# Mutating a minibinder against a Cellulomonas methyltransferase domain protein

The target is a methyltransferase type 12 domain-containing protein from Cellulomonas.

Target sequence: MADRVPARIRVAVDLVDPAPDARVLEVGCGPGVAMALLCDRLVDGHVTGLDRSATAIERAEKRLRRRLDDGTADLQHRDLTAFHGDGRPYDVVFAVDVNLFWTGPADAATARLRDLVAEDGRVHLLFRTPDGVDDDRPARLTAAALERAGFDTRTTVLDGVRCVTGTPRPPDAP

Starting minibinder: PSPEDRYNARVLRQLIRELEKLQRRRRRGEDDEDDDDDEIILIQYIYGFLGAVSNSRDRRVRRLMRRLMRLLYDFLASQ

All structures and effects on binding described here are computed estimates, and none has been tested by experiment.

## 1. What do Gln14Glu, Leu15Phe and Glu18Gln do together?

This trio in the binder's first helix gives a predicted loss against the starting design, which remains the template. Originally, Gln14 and Leu15 rest against the target's Val133, Gln14 hydrogen-bonds to the backbone of target Asp134, and Glu18 lies against target Gly132. The variant cannot be placed reliably on the target, so its contacts are unknown and no single mutation can be blamed.

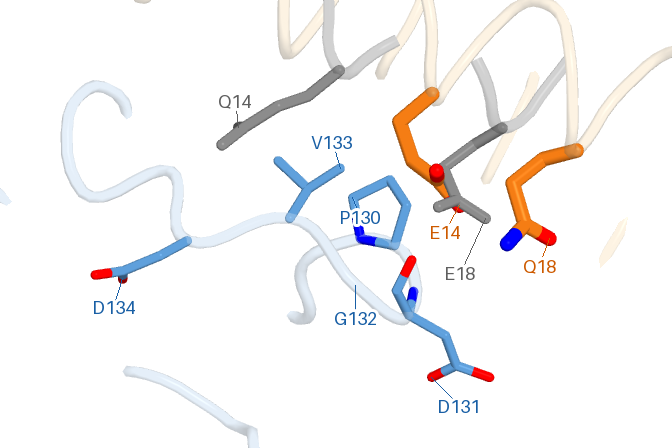
Gln14Glu and Glu18Gln beside target residues Pro130 to Asp134, with old side chains in gray, new ones in orange and the target in blue. Here and below, any dashes link polar atoms that lie close in one sampled model; the text counts only contacts that most of the models share.

## 2. Does the shorter amide of Gln44Asn matter?

Gln44Asn brings a large predicted gain and enters the template. In the binder's second helix, Gln44 hydrogen-bonds through its backbone to the target's Asn99. Asn44 keeps that bond and adds one to the backbone of target Asp97, probably because the shorter side chain holds its amide at a better distance. Elsewhere, binder Ala52 meets target Thr103, while binder Tyr7 gives up its hydrogen bonds to target Asp136.

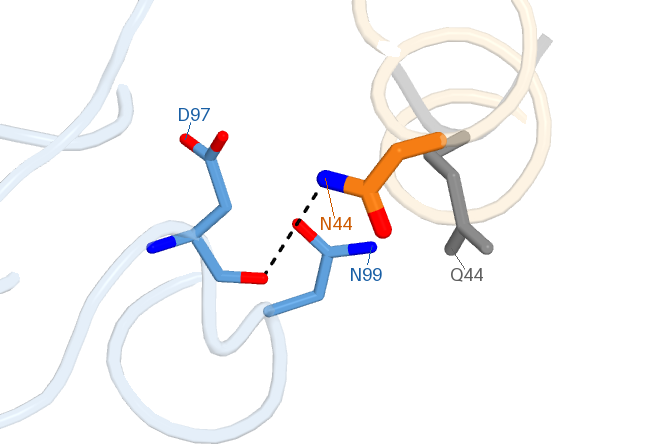
Gln44Asn with the target's Asp97 and Asn99.

## 3. What happens when Gly48Asn adds a side chain?

The result is a large predicted loss. Gly48, a turn along from Asn44, only grazes the target's Asn99, Trp102 and Thr103. Asn48 presses against them, but binder Asn44 loses its hydrogen bonds to target Asp97 and Asn99. Glycine likely lets the helix sit close, and the added bulk may push it out of position.

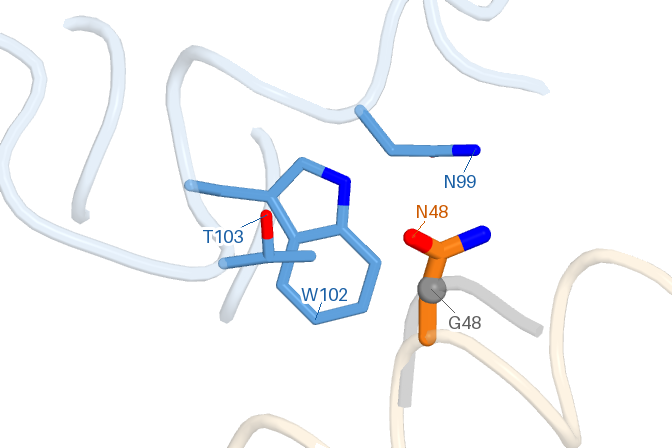
Gly48Asn with the target's Asn99, Trp102 and Thr103.

## 4. Does the extra reach of Asp37Glu count?

Predicted binding stays about the same with Asp37Glu, so the template keeps Asp37. Either acid at this second-helix position forms a salt bridge with the target's Arg8, and glutamate also touches target Pro6. The charge pairing seems to tolerate both lengths.

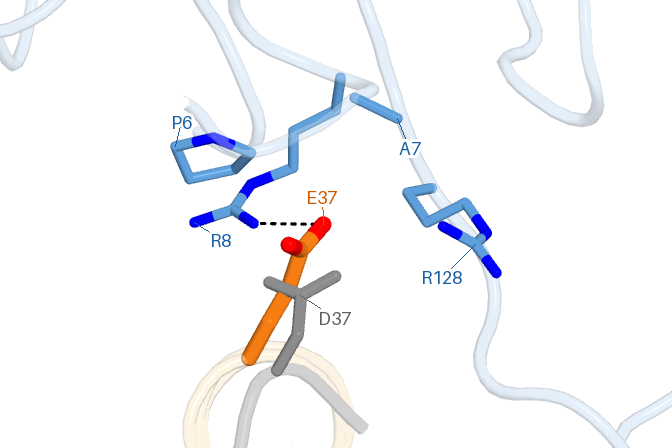
Asp37Glu with the target's Pro6, Ala7, Arg8 and Arg128.

## 5. What about Pro1Met at the binder's tip?

Pro1Met makes no real difference to the prediction and is not kept. Neither residue has a lasting contact with the target. Farther along, the salt bridge from binder Glu33 to target Arg4 drops out without apparent cost.

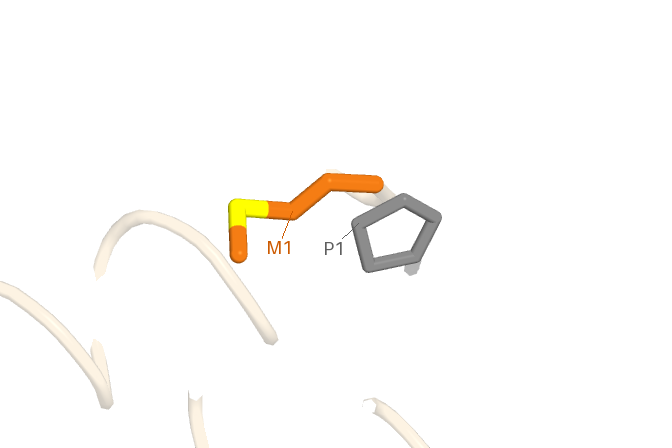
Pro1Met, with no target residue close enough to draw.

## 6. How does Glu18Gln fare alone?

On its own, Glu18Gln is neutral in the prediction, and Glu18 stays. Glutamate lies against the target's Gly132, while glutamine touches both Gly132 and Asp131. Removing a negative charge near an aspartate might seem helpful, but this position appears indifferent to it.

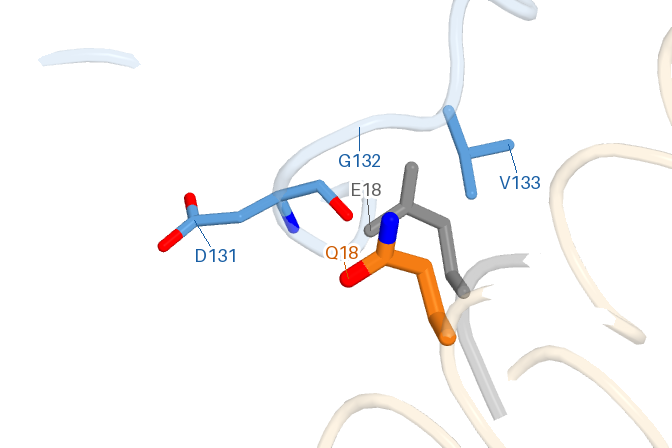
Glu18Gln with the target's Asp131, Gly132 and Val133.

## 7. And Leu15Phe alone?

A predicted loss follows from Leu15Phe, so it is dropped. Phenylalanine contacts the target's Val133 just as leucine does, but binder Tyr45 shifts, leaving target Trp102 and Val133 and meeting Thr129. The rigid ring may be too bulky to fit without disturbing its neighbors. It could have contributed to the first variant's loss, although that variant had a different template.

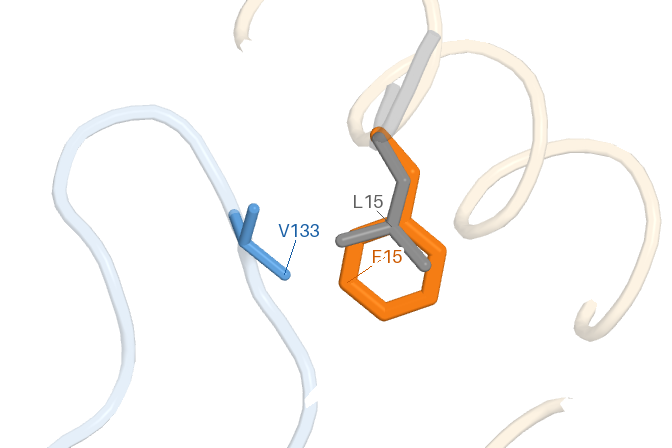
Leu15Phe with the target's Val133.

## 8. What does reversing a charge with Arg27Asp do?

Arg27Asp leaves predicted binding essentially unchanged, and the template stands. This first-helix position makes no consistent target contact with either side chain, which probably explains why its charge matters so little.

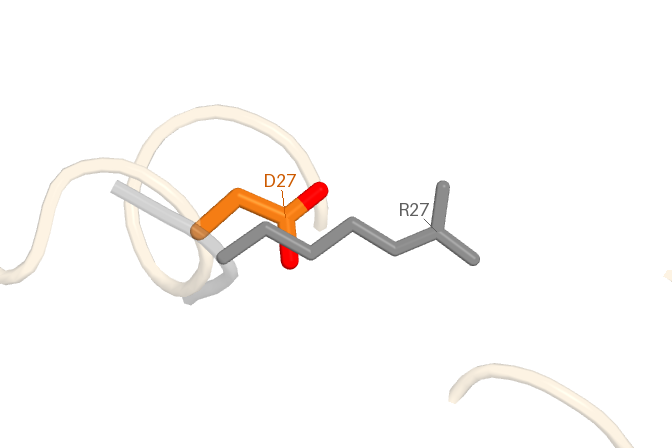
Arg27Asp, with no target residue near enough to show.

## 9. How does a hydroxyl from Ala52Ser fit?

Ala52Ser yields neither a predicted gain nor a loss and is set aside. In the second helix, Ala52 sits against the target's Trp102 and Thr103. Serine keeps the Trp102 contact and hydrogen-bonds to target Arg137, but it leaves Thr103, and binder Tyr45 loses touch with Trp102. The new bond may merely offset the lost packing.

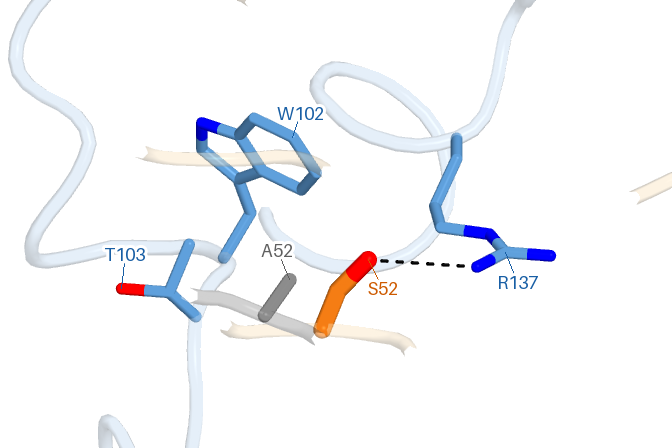
Ala52Ser with the target's Trp102, Thr103 and Arg137.

## 10. What comes of the large ring in Gln14Trp?

The prediction holds level with Gln14Trp, so Gln14 remains. Tryptophan spreads over the target loop from Pro130 to Val133 but lacks glutamine's hydrogen bond to the Asp134 backbone. Binder Tyr7 and Val11 also lose contact with target Asp135. Wider coverage here seems to be paid for nearby.

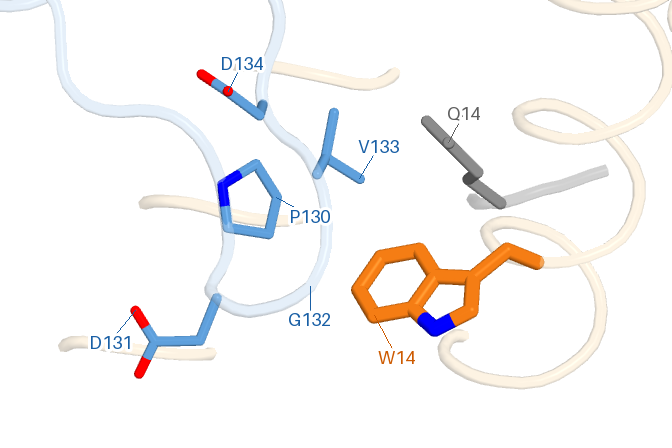
Gln14Trp with target residues Pro130 to Asp134.

## 11. How does Gln14Leu compare?

Gln14Leu is also about even with the template in predicted binding and is not adopted. Leucine only brushes the target's Gly132 and Val133, and the bond to the Asp134 backbone is gone. With tryptophan tolerated too, that bond looks dispensable.

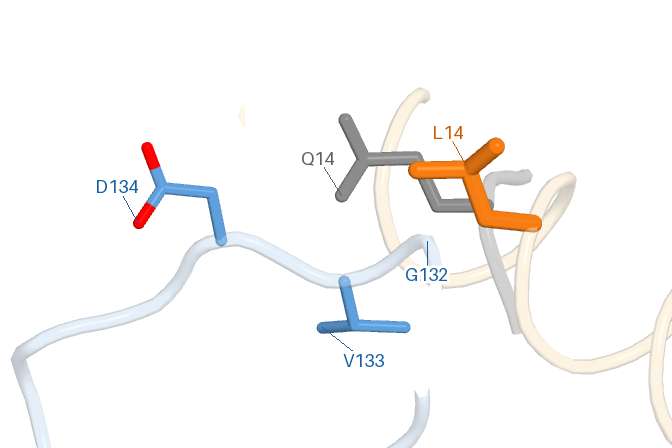
Gln14Leu with the target's Gly132, Val133 and Asp134.

## 12. What if Tyr7Glu trades a ring for an acid?

Tyr7Glu produces a predicted gain and joins Asn44 in the template. In the first helix, Tyr7 hydrogen-bonds to the target's Asp135 and lies against Asp135 and Arg137. Glu7 gives up those contacts and puts a negative charge near Asp135, which would normally be unfavorable. Binder Phe49 now reaches target Arg137, and that arginine's positive charge may help accommodate the acid, but the contacts do not clearly explain the gain.

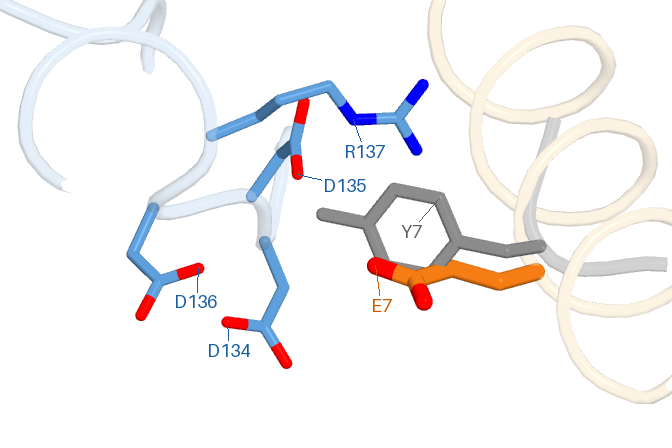
Tyr7Glu with the target's Asp134, Asp135, Asp136 and Arg137.

## 13. Does the flexibility of Leu15Met change anything?

No appreciable change is predicted for Leu15Met, and leucine stays. Both side chains rest on the target's Val133. Methionine can probably bend to fit where the stiffer phenylalanine ring disturbs the packing.

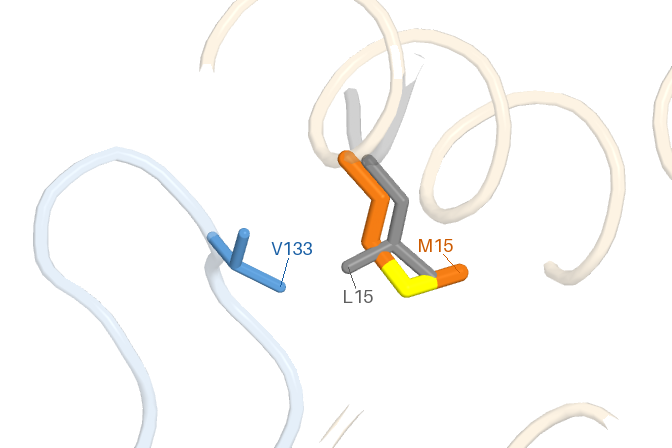
Leu15Met with the target's Val133.

## 14. How do Leu15Val, Asp38Lys and Ala52Leu combine?

Together they deliver a predicted gain, and all three pass into the template. The smaller Val15 preserves the contact with the target's Val133. In the second helix, Asp38 sits near the like-charged target Asp131, and Lys38 removes that likely repulsion while making only glancing contact itself. Where Ala52 touches just target Trp102, Leu52 also reaches Arg137 and Leu141, a surface whose nonpolar parts should suit leucine.

Binder Arg10 also forms a salt bridge with target Asp134, and binder Tyr45 returns to Trp102. Charge relief and fuller packing are both plausible causes, but none of these mutations is tested alone.

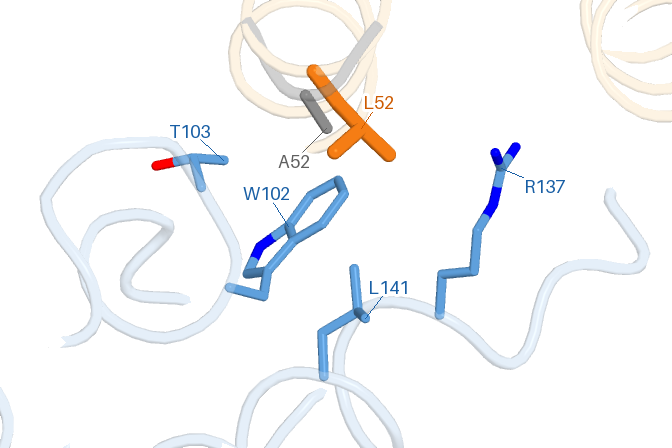
Ala52Leu with the target's Trp102, Thr103, Arg137 and Leu141.

## 15. Does Arg60Glu in the third helix have an effect?

Predicted binding is much the same after Arg60Glu, so Arg60 is retained. Neither side chain engages the target in a sustained way, which likely leaves the charge reversal little to act on.

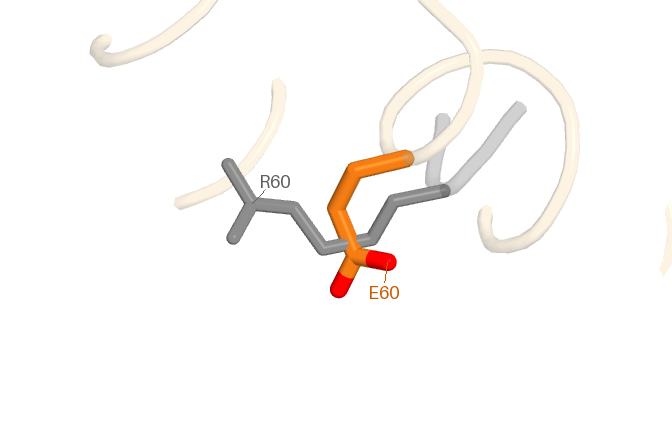
Arg60Glu, with no target residue within drawing range.

## 16. What does a long side chain from Gly51Lys do?

Gly51Lys comes out level in the prediction and is left out. Gly51 has no persistent target contact, whereas lysine reaches the target's Thr103. This second-helix position seems to have room that position 48 lacks, though filling it brings no evident benefit.

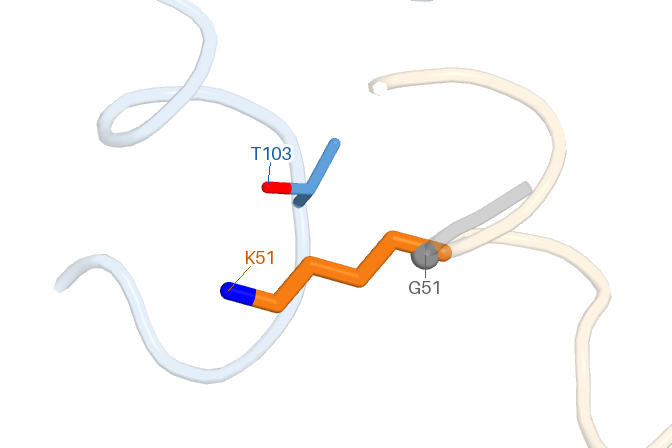
Gly51Lys with the target's Thr103.

## The final design

The best design carries Tyr7Glu, Leu15Val, Asp38Lys, Gln44Asn and Ala52Leu. It shows a large predicted gain over the start, and its interface is modeled with confidence.

Final sequence: PSPEDRENARVLRQVIRELEKLQRRRRRGEDDEDDDDKEIILINYIYGFLGLVSNSRDRRVRRLMRRLMRLLYDFLASQ

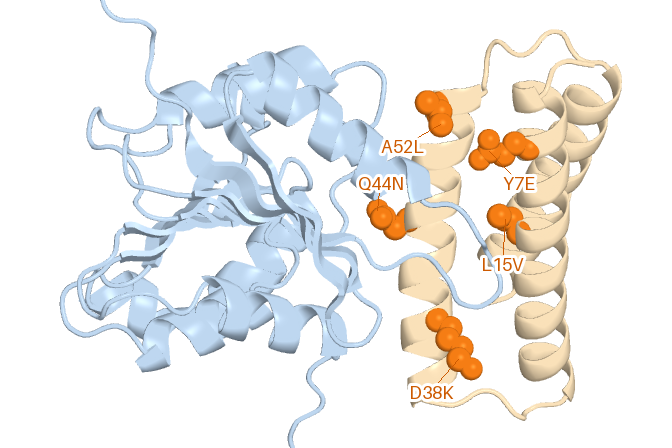
The whole final complex, with the target in pale blue, the binder in pale orange and side chains that differ from the start as orange spheres.

## What this target wants from a binder

The predictions favor a second helix that sits close to the target. The strongest evidence is for a short amide at binder position 44, bonding to target Asp97 and Asn99, with glycine kept at 48. Binder Ile41, Leu42 and Tyr45 are never varied, but they supply packing around target Pro130, and Tyr45 also hydrogen-bonds to target Asp135. An acid of either length at binder position 37 pairs with target Arg8. Lys38 near target Asp131, and Leu52 against target Trp102, Arg137 and Leu141, are favored as part of a combination with Val15.

Along the first helix, the models prefer a non-aromatic hydrophobic side chain at position 15, facing target Val133. They also prefer glutamate to tyrosine at position 7, which in the final model forms a salt bridge with target Arg137 despite lying near Asp135. Binder Asn8 bonds to that arginine too, while binder Arg10 pairs with target Asp134. Positions 14 and 18 tolerate the single mutations tried, and those at 1, 27, 51 and 60 make little difference.

The predictions argue against bulk at position 48 and a phenylalanine ring at 15. They also caution against prizing a new contact for its own sake, since it may displace others that hold the helices in place.